Researcher: The target is thermonuclease from Roseibium sp. TrichSKD4: MYEYKAHVTSVYDADTITADIDLGFKAALKGVKLRLYSIDAPEMRGQEKEQGRISRDWLRERILGKDVFVRTYKDQTGKYGRWLAEIYPLDDQRQSYNAMLVAEGLAKPAFYT

The starting minibinder is: QAVLSGVPITAEMLERIERFKERTMRRLRAEGVVDLYEEMSRRLHAFLRRLQAEAEAEMAAEAAQ

Computed backbone of the complex, before any changes:
């Protein structure tokens, strides 16, 4: 629904990041927690810990400390108040990082309940 | 330079911000404002300050329970 330029300030795991959102007009939202839409990354704990770390590091290498495009998704936001997002490279918006993670075998497609 | 920070930033809050931007821009255009960008910026900054105060008050009330 809404698209923003954002600056990625942390990558907690491969489906959870924090970013500063540019609203235009010299205004920003700082420290917005974003859940990557329609994917499920390996957990950073327990049996999946190593895979989770690999997926997180793949994403960190590509987005941490950089600007991205963010497209927000509203369908689940009214129930739990989470920001769901597809994130894209600024210079190539043909494929989201969400889709790249799945294509690389670093995350699985997911549906929210 | 207005920043909303240090409070939970929800999807509902995003919707309120974008509706405010749309309605305010429409009003400013209808009024014939000369420097549209600067006036929109000023109004958005004031709105964000109100949202910040509202969210902080809500956090303080919840912490007291």
């Amino acid at each position: 629904m809404y698209e923003y330029k954002a600056h990625v300030t942390s990558v907690y795991d491969a489906d959870t990041i924090t970013a500063d959102i540019d609203l235009g007009f010299k205004a920003a939202l700082k420290g917005v927690k974003l859940r990557l839409y329609s994917i499920d990354a390996p957990e950073m704990r327990g049996q999946e810990k190593e895979q989770g770390r690999i997926s997180r590091d793949w994403l960190r290498e590509r987005i941490l400390g950089k600007d991205v495009f963010v497209r927000t998704y509203k369908d689940q936001t009214g129930k739990y108040g989470r920001w769901l997002a597809e994130i894209y490279p600024l210079d190539d918006q043909r494929q989201s990082y969400n889709a790249m993670l799945v294509a690389e075998g670093l995350a699985k497609p997911a549906f929210y309940t | 330079q207005a920043v909303l920070s240090g409070v939970p930033i929800t999807a509902e809050m995003l919707e309120r911000i974008e509706r405010f931007k749309e309605r305010t821009m429409r009003r400013l255009r209808a009024e014939g404002v000369v420097d549209l960008y600067e006036e929109m910026s000023r109004r958005l900054h004031a709105f964000l300050r109100r949202l910040q105060a509202e969210a902080e008050a809500e956090m303080a009330a919840e912490a007291a329970q």

All structures and binding outcomes here are computed, not measured.

Binder Lys21 hydrogen-bonds to the target's Leu23 backbone and, like Met25, touches target Phe25. Any binding benefit from Lys21 to Trp with Met25 to Lys?

Modeller: None; the pair is a large predicted liability. Trp21 still touches Phe25 but loses the hydrogen bond, and Lys25 finds no lasting partner. Either loss could matter.

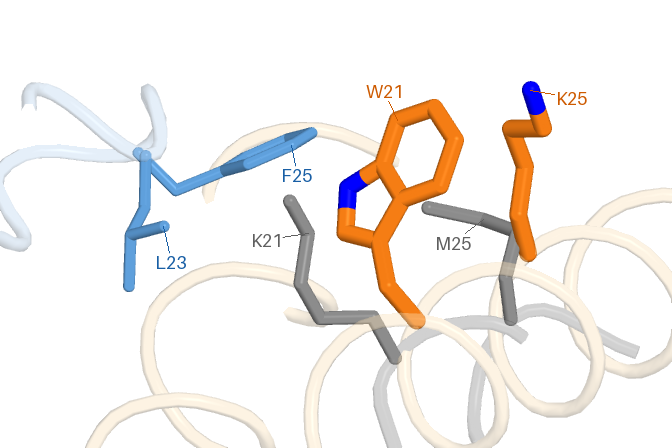
Lys21 to Trp and Met25 to Lys, with old side chains gray, new ones orange and target Leu23 and Phe25 blue. Each close-up shows one of several predicted models, with close polar atoms joined by dashes; the text goes by what most predictions agree on, which may be fewer bonds.

Researcher: Binder Ser41 hydrogen-bonds to the target's Phe25 backbone, and Leu44 lies against target Phe25 and Ala27. Would I regret ordering Ser41 to Val with Leu44 to Trp?

Modeller: Probably; predicted binding gets far worse. Valine has no hydroxyl for that bond. Trp44 adds contacts with target Leu23 and Gly24, but may be too bulky here.

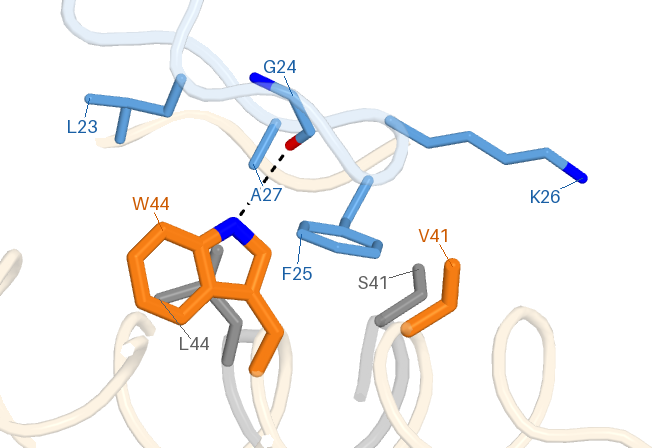
Ser41 to Val and Leu44 to Trp beside target residues Leu23 through Ala27.

Researcher: Binder Leu4 pairs with the target's strand and touches its Leu29. Glu18 touches target Tyr2 and hydrogen-bonds to Tyr4. Would Leu4 to Phe with Glu18 to Leu outcompete the best design so far?

Modeller: No, it's predicted to lose badly. Phe4 keeps the same partners, but Leu18 gives up Tyr2 and the Tyr4 bond, suggesting those tyrosines prefer a polar neighbour.

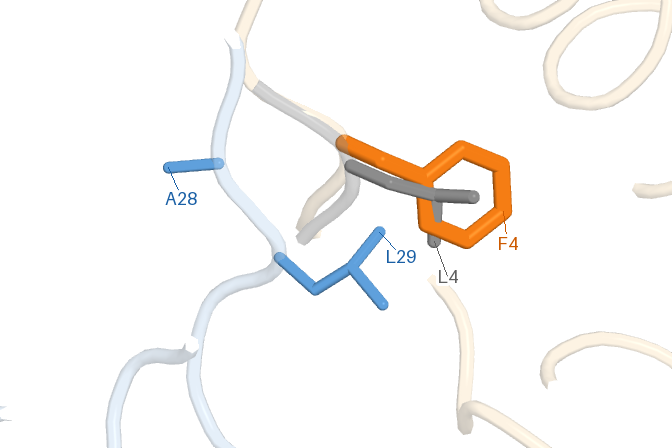
Leu4 to Phe beside target Ala28 and Leu29.

Researcher: Binder Leu14 sits among target Tyr2, Tyr4, Thr72 and Trp83, while Tyr37 meets target Phe25. Does Leu14 to Phe with Tyr37 to Leu improve complementarity?

Modeller: No, modelled binding worsens. Phe14 trades Tyr2 and Thr72 for target Ile21, Leu29 and Val32, so its ring may fit differently. Leu37 still meets Phe25, perhaps less well than an aromatic residue.

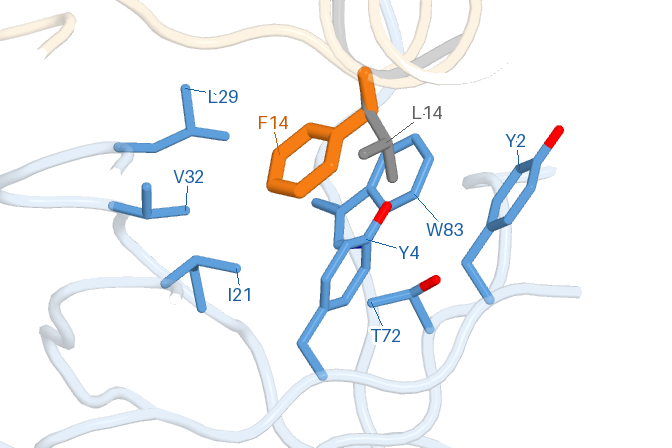
Leu14 to Phe among target Tyr4, Ile21, Leu29, Val32 and Trp83.

Researcher: Binder Ala2 makes backbone hydrogen bonds with target Lys26 and Ala28. Should I prioritize Ala2 to Ser, with Tyr37 to Glu beside target Phe25?

Modeller: No, deprioritize it; predicted binding falls. Ser2 holds no stable contact, and binder His45 loses its bond to the Phe25 backbone. Glu37 still touches Phe25, though a charge probably suits that ring poorly.

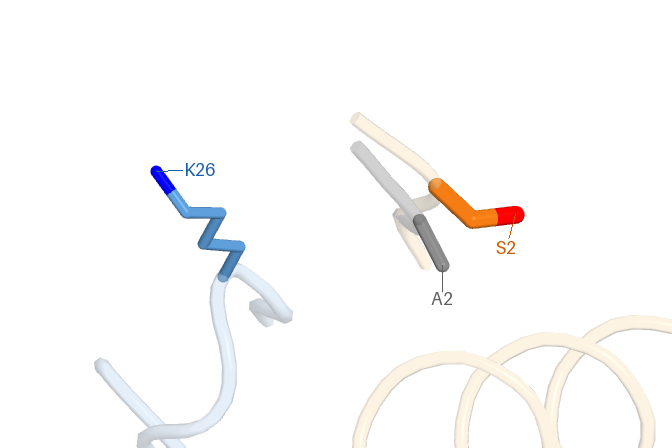
Ala2 to Ser near target Lys26.

Researcher: In the binder's loop, Ile9 rests on target Leu29, Val32 and Trp83. In its second helix, Leu48 touches target Leu23. Any benefit from Ile9 to Leu with Leu48 to Arg?

Modeller: None; predicted binding is far worse. No reliable bound arrangement emerges, so I can only suspect that these nonpolar patches resist a new shape or charge.

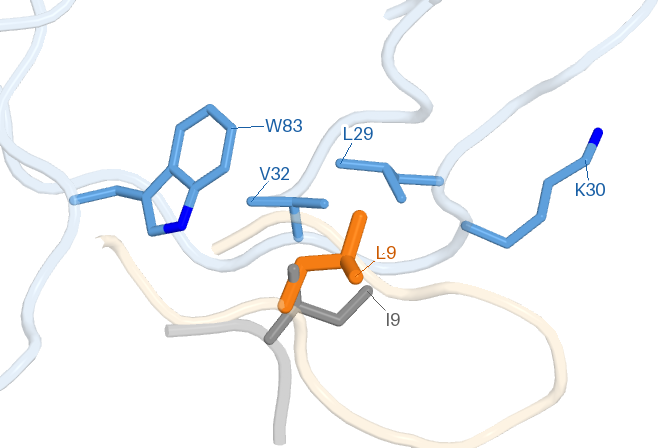
Ile9 to Leu, overlaid on the earlier pose, near target Leu29, Val32 and Trp83.

Researcher: Binder Lys21 and Leu48 both contact target Leu23. Would I regret ordering Lys21 to Arg with Leu48 to Ile?

Modeller: Probably; binding is expected to weaken. Arg21 keeps the backbone bond but leaves target Phe25, and Ile48 only grazes target Leu23 and Ala27. Even conservative swaps seem to loosen this packing.

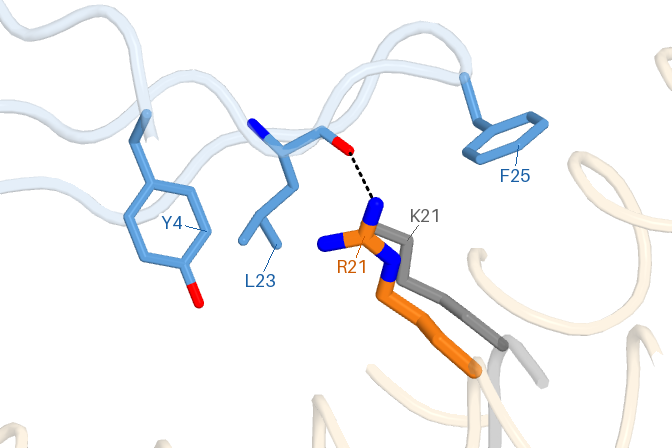
Lys21 to Arg near target Tyr4, Leu23 and Phe25.

Researcher: Binder Leu14 lies by the target's tyrosines and Trp83, and Tyr37 by its Phe25. Would Leu14 to Val with Tyr37 to His outcompete the best design so far?

Modeller: Plausibly not; they're predicted to be evenly matched, so the starting design stays. Val14 touches only Trp83, suggesting leucine's other contacts add little. His37 keeps a ring against Phe25.

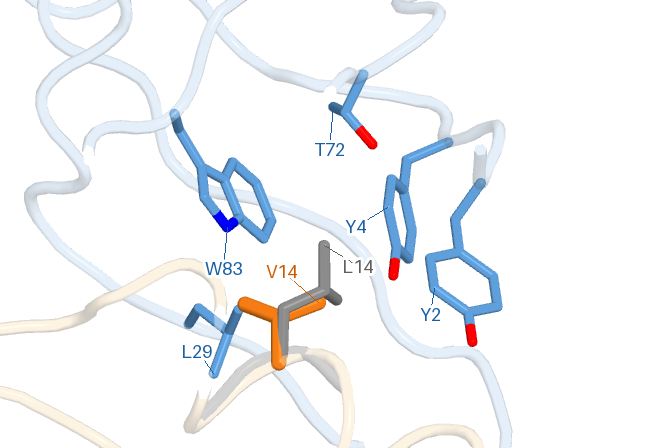
Leu14 to Val near target Tyr2, Tyr4, Thr72 and Trp83.

Researcher: Binder Ala11 touches target Thr77 and shares a backbone bond with target Gly81. Any benefit from Ala11 to Arg, with Leu14 to Arg beside target Trp83?

Modeller: Yes, a predicted benefit, and both swaps carry forward. Arg11 adds bonds to the target's Asp75 and Arg82 backbones and lies against its Gln76, Arg82, Trp83 and Leu84. Arg14 keeps leucine's partners, probably through its long hydrocarbon stem. Either swap could be responsible.

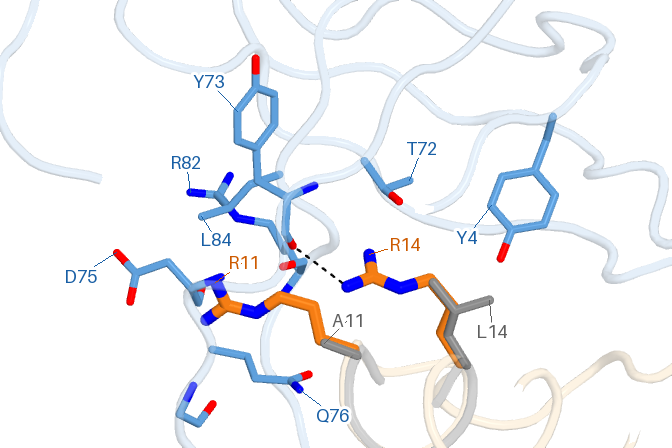
Ala11 to Arg and Leu14 to Arg near target Tyr4, Thr72, Asp75 and Arg82.

Researcher: In that design, binder Val3 touches target Lys30, and Glu58 forms a salt bridge with target Lys79. Would I regret ordering Val3 to Phe with Glu58 to Asp?

Modeller: Probably; computed binding gets worse. The strand pairing slips, with binder Gln1 and Phe3 taking over Ala2's backbone bonds. Asp58 loses Lys79, perhaps because it's too short.

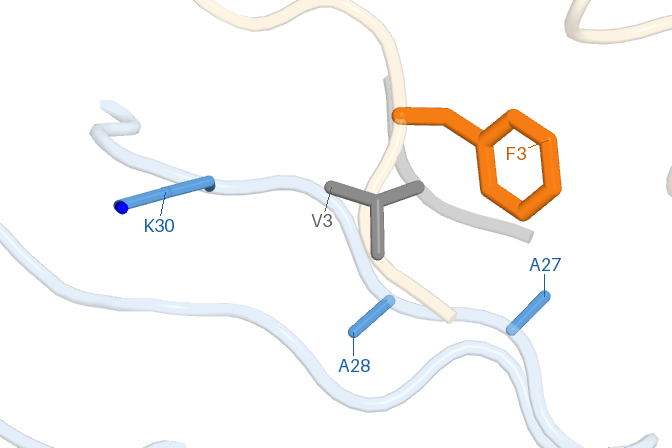
Val3 to Phe beside target Ala27, Ala28 and Lys30.

Researcher: Binder Met40 leans on target Phe25, as Val3 does on target Lys30. Would Val3 to Asp with Met40 to Lys outcompete the best design so far?

Modeller: No, it's predicted to lose heavily, and its placement is uncertain. Aspartate is a poor strand former and lysine brings charge to a nonpolar cluster, so both are suspects.

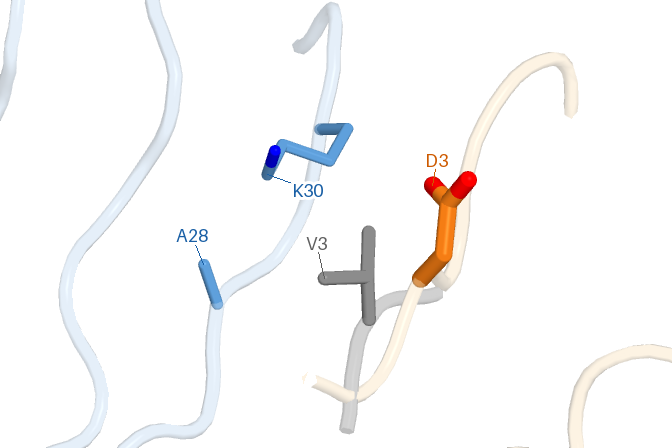
Val3 to Asp near target Ala28 and Lys30.

Researcher: Binder Ile17 covers target Leu23 and Leu29, and Leu44 covers target Phe25 and Ala27. Does Ile17 to Leu with Leu44 to Ala improve complementarity?

Modeller: No, predicted binding worsens sharply, with no trustworthy complex to inspect. Alanine may leave a hollow, and leucine may not reproduce isoleucine's fit.

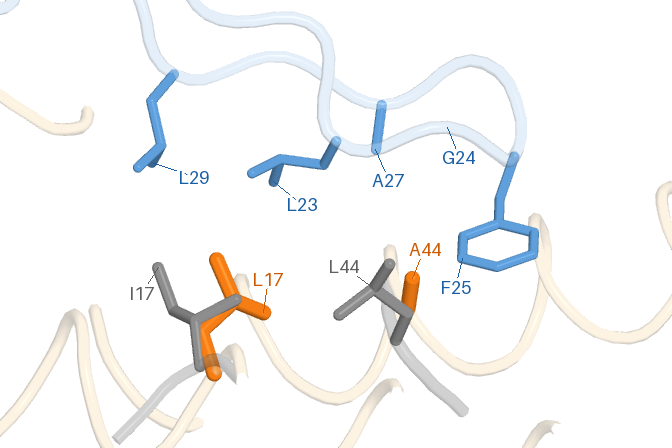
Ile17 to Leu and Leu44 to Ala near target Leu23, Phe25, Ala27 and Leu29.

Researcher: Binder Glu22 just brushes target Tyr2. Should I prioritize Glu22 to Lys, with Leu44 to Tyr over target Phe25 and Ala27?

Modeller: No; expected binding falls steeply, and the contacts can't be read reliably. Tyrosine may crowd a leucine-sized space, though the charge reversal could contribute.

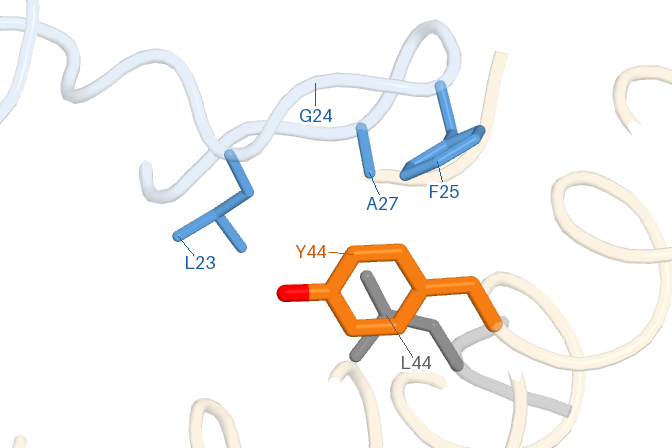
Leu44 to Tyr near target Leu23, Phe25 and Ala27.

Researcher: Binder Ala2 pairs with the target's strand, and Glu58 with its Lys79. Any benefit from Ala2 to Gln with Glu58 to Tyr?

Modeller: None; it's a predicted liability. Gln2 only skims target Ala28, the salt bridge disappears, and binder Arg11 loses its bond to target Gly81. The losses may add up.

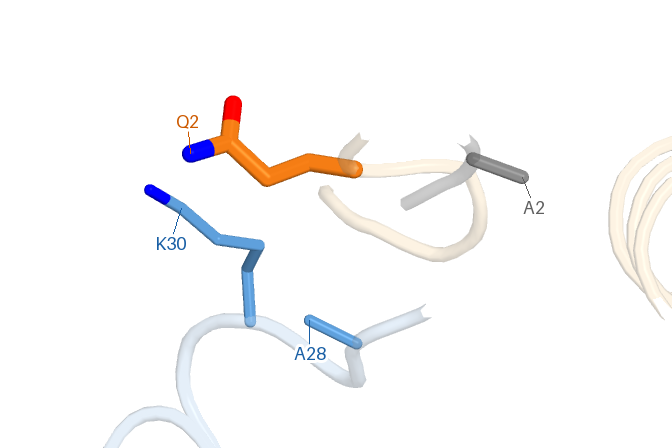
Ala2 to Gln near target Ala28 and Lys30, with the old binder overlaid on the new pose.

Researcher: Binder Arg11 bonds to target Asp75, Gly81 and Arg82, and Ala2 to target Lys26 and Ala28. Would I regret ordering Ala2 to Pro with Arg11 to Ala?

Modeller: Not really; predicted binding is about unchanged, though neither swap is kept. Pro2 makes only glancing contact, and Ala11 retains just the Gly81 bond. Arg11's side chain and Ala2's bonds may matter less than they appear to.

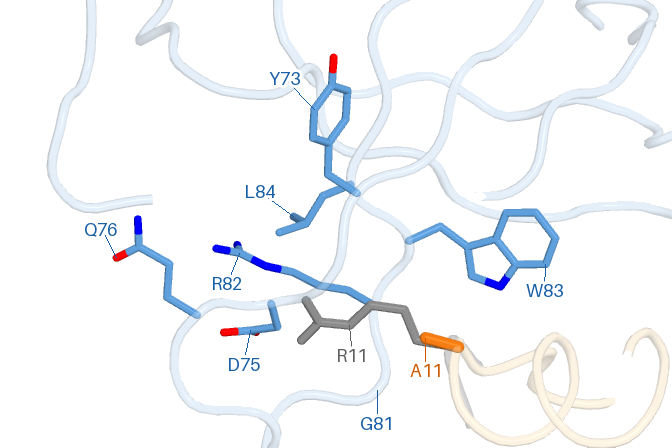
Arg11 to Ala near target Asp75, Gly81 and Arg82.

Researcher: Binder Ile9 rests on target Leu29, Val32 and Trp83, and Thr10 on target Lys79 and Tyr80. Both backbones bond to Trp83. Would Ile9 to Phe with Thr10 to Trp outcompete the best design so far?

Modeller: No, it's expected to lose by a wide margin. Phe9 disengages while Trp10 takes over Leu29 and Trp83, and both backbone bonds go. The large rings probably rearrange the loop.

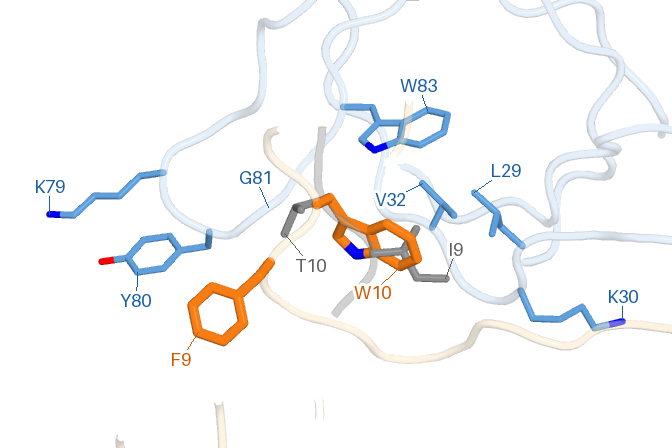
Ile9 to Phe and Thr10 to Trp near target Leu29, Val32, Tyr80 and Trp83.

Researcher: At those same positions beside target Trp83, does Ile9 to Tyr with Thr10 to Ile improve complementarity?

Modeller: No, modelled binding worsens. Tyr9 moves to target Tyr80, which Ile10 scarcely reaches, and some strand pairing is lost. Isoleucine at position 9 may help seat the loop.

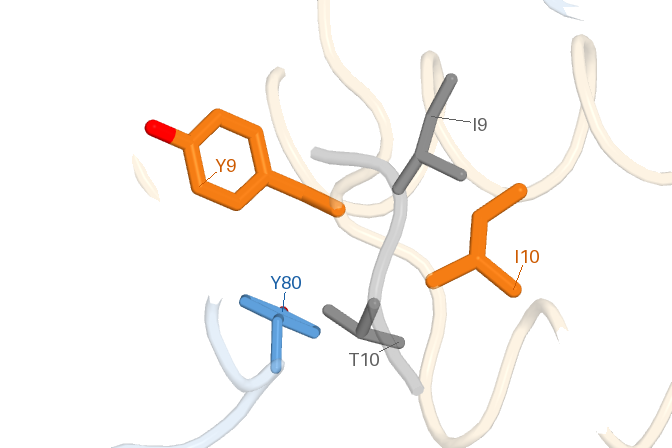
Ile9 to Tyr and Thr10 to Ile near target Tyr80, with the old binder overlaid on the new pose.

Researcher: Binder Leu4 touches target Leu29, and Leu44 touches target Phe25 and Ala27. Should I prioritize Leu4 to Arg with Leu44 to Asn?

Modeller: No; predicted binding drops greatly, leaving no dependable pose. Polar replacements probably cover these nonpolar surfaces poorly.

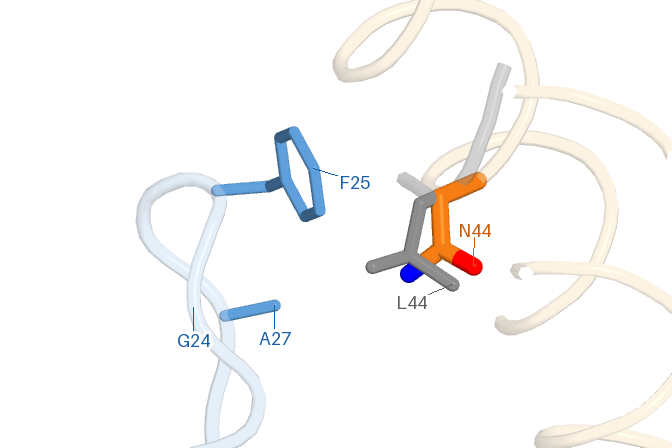
Leu44 to Asn, overlaid on the earlier pose, near target Gly24, Phe25 and Ala27.

Researcher: Binder Arg11 reaches target Asp75 and Arg82, while Arg14 sits among target Tyr2, Tyr4, Thr72 and Trp83. Any benefit from Arg11 to Ala with Arg14 to Lys?

Modeller: Yes, a predicted benefit, and both swaps are kept. Ala11 holds the backbone bond to target Gly81. Lys14 leaves Tyr2, keeps the other partners and hydrogen-bonds to Thr72. Its stem probably suits the rings while its amine satisfies the hydroxyl.

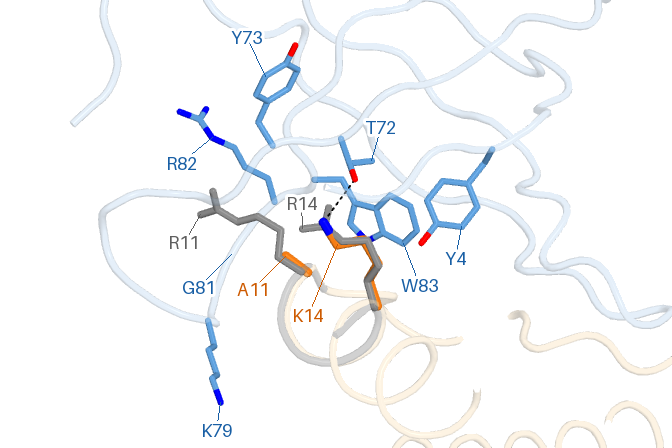
Arg11 to Ala and Arg14 to Lys near target Tyr4, Thr72, Gly81 and Trp83.

Researcher: Which design is best overall?

Modeller: That one, whose interface is confidently predicted: QAVLSGVPITAEMKERIERFKERTMRRLRAEGVVDLYEEMSRRLHAFLRRLQAEAEAEMAAEAAQ

With position 11 back to alanine, it differs from the start only by Leu14 to Lys, so that swap accounts for its far better predicted binding.

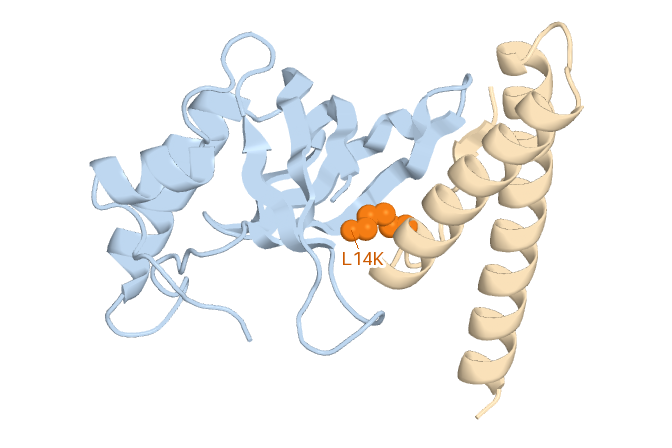
The final complex, with the target pale blue, the binder pale orange and the Leu14 to Lys swap as orange spheres.

Researcher: What does this target want from a binder?

Modeller: The predictions favor lysine at binder position 14, lying against target Tyr4 and Trp83 and bonding to Thr72. Other preferences are less certain because the swaps come in pairs.

They favor a short binder strand, positions 2 to 4, paired with the target's backbone from Lys26 to Lys30. The target's nonpolar Leu23, Phe25, Ala27, Leu29 and Val32 are best covered by binder Leu4, Ile9, Ile17, Met25, Met40, Leu44 and Leu48, plus a ring at 37. Binder Glu18, Lys21, Ser41 and His45 supply hydrogen bonds around that patch.

They argue against adding charge to the nonpolar contacts, resizing Leu44, putting large rings at loop positions 9 and 10, or making the hydrogen-bonding side chains hydrophobic.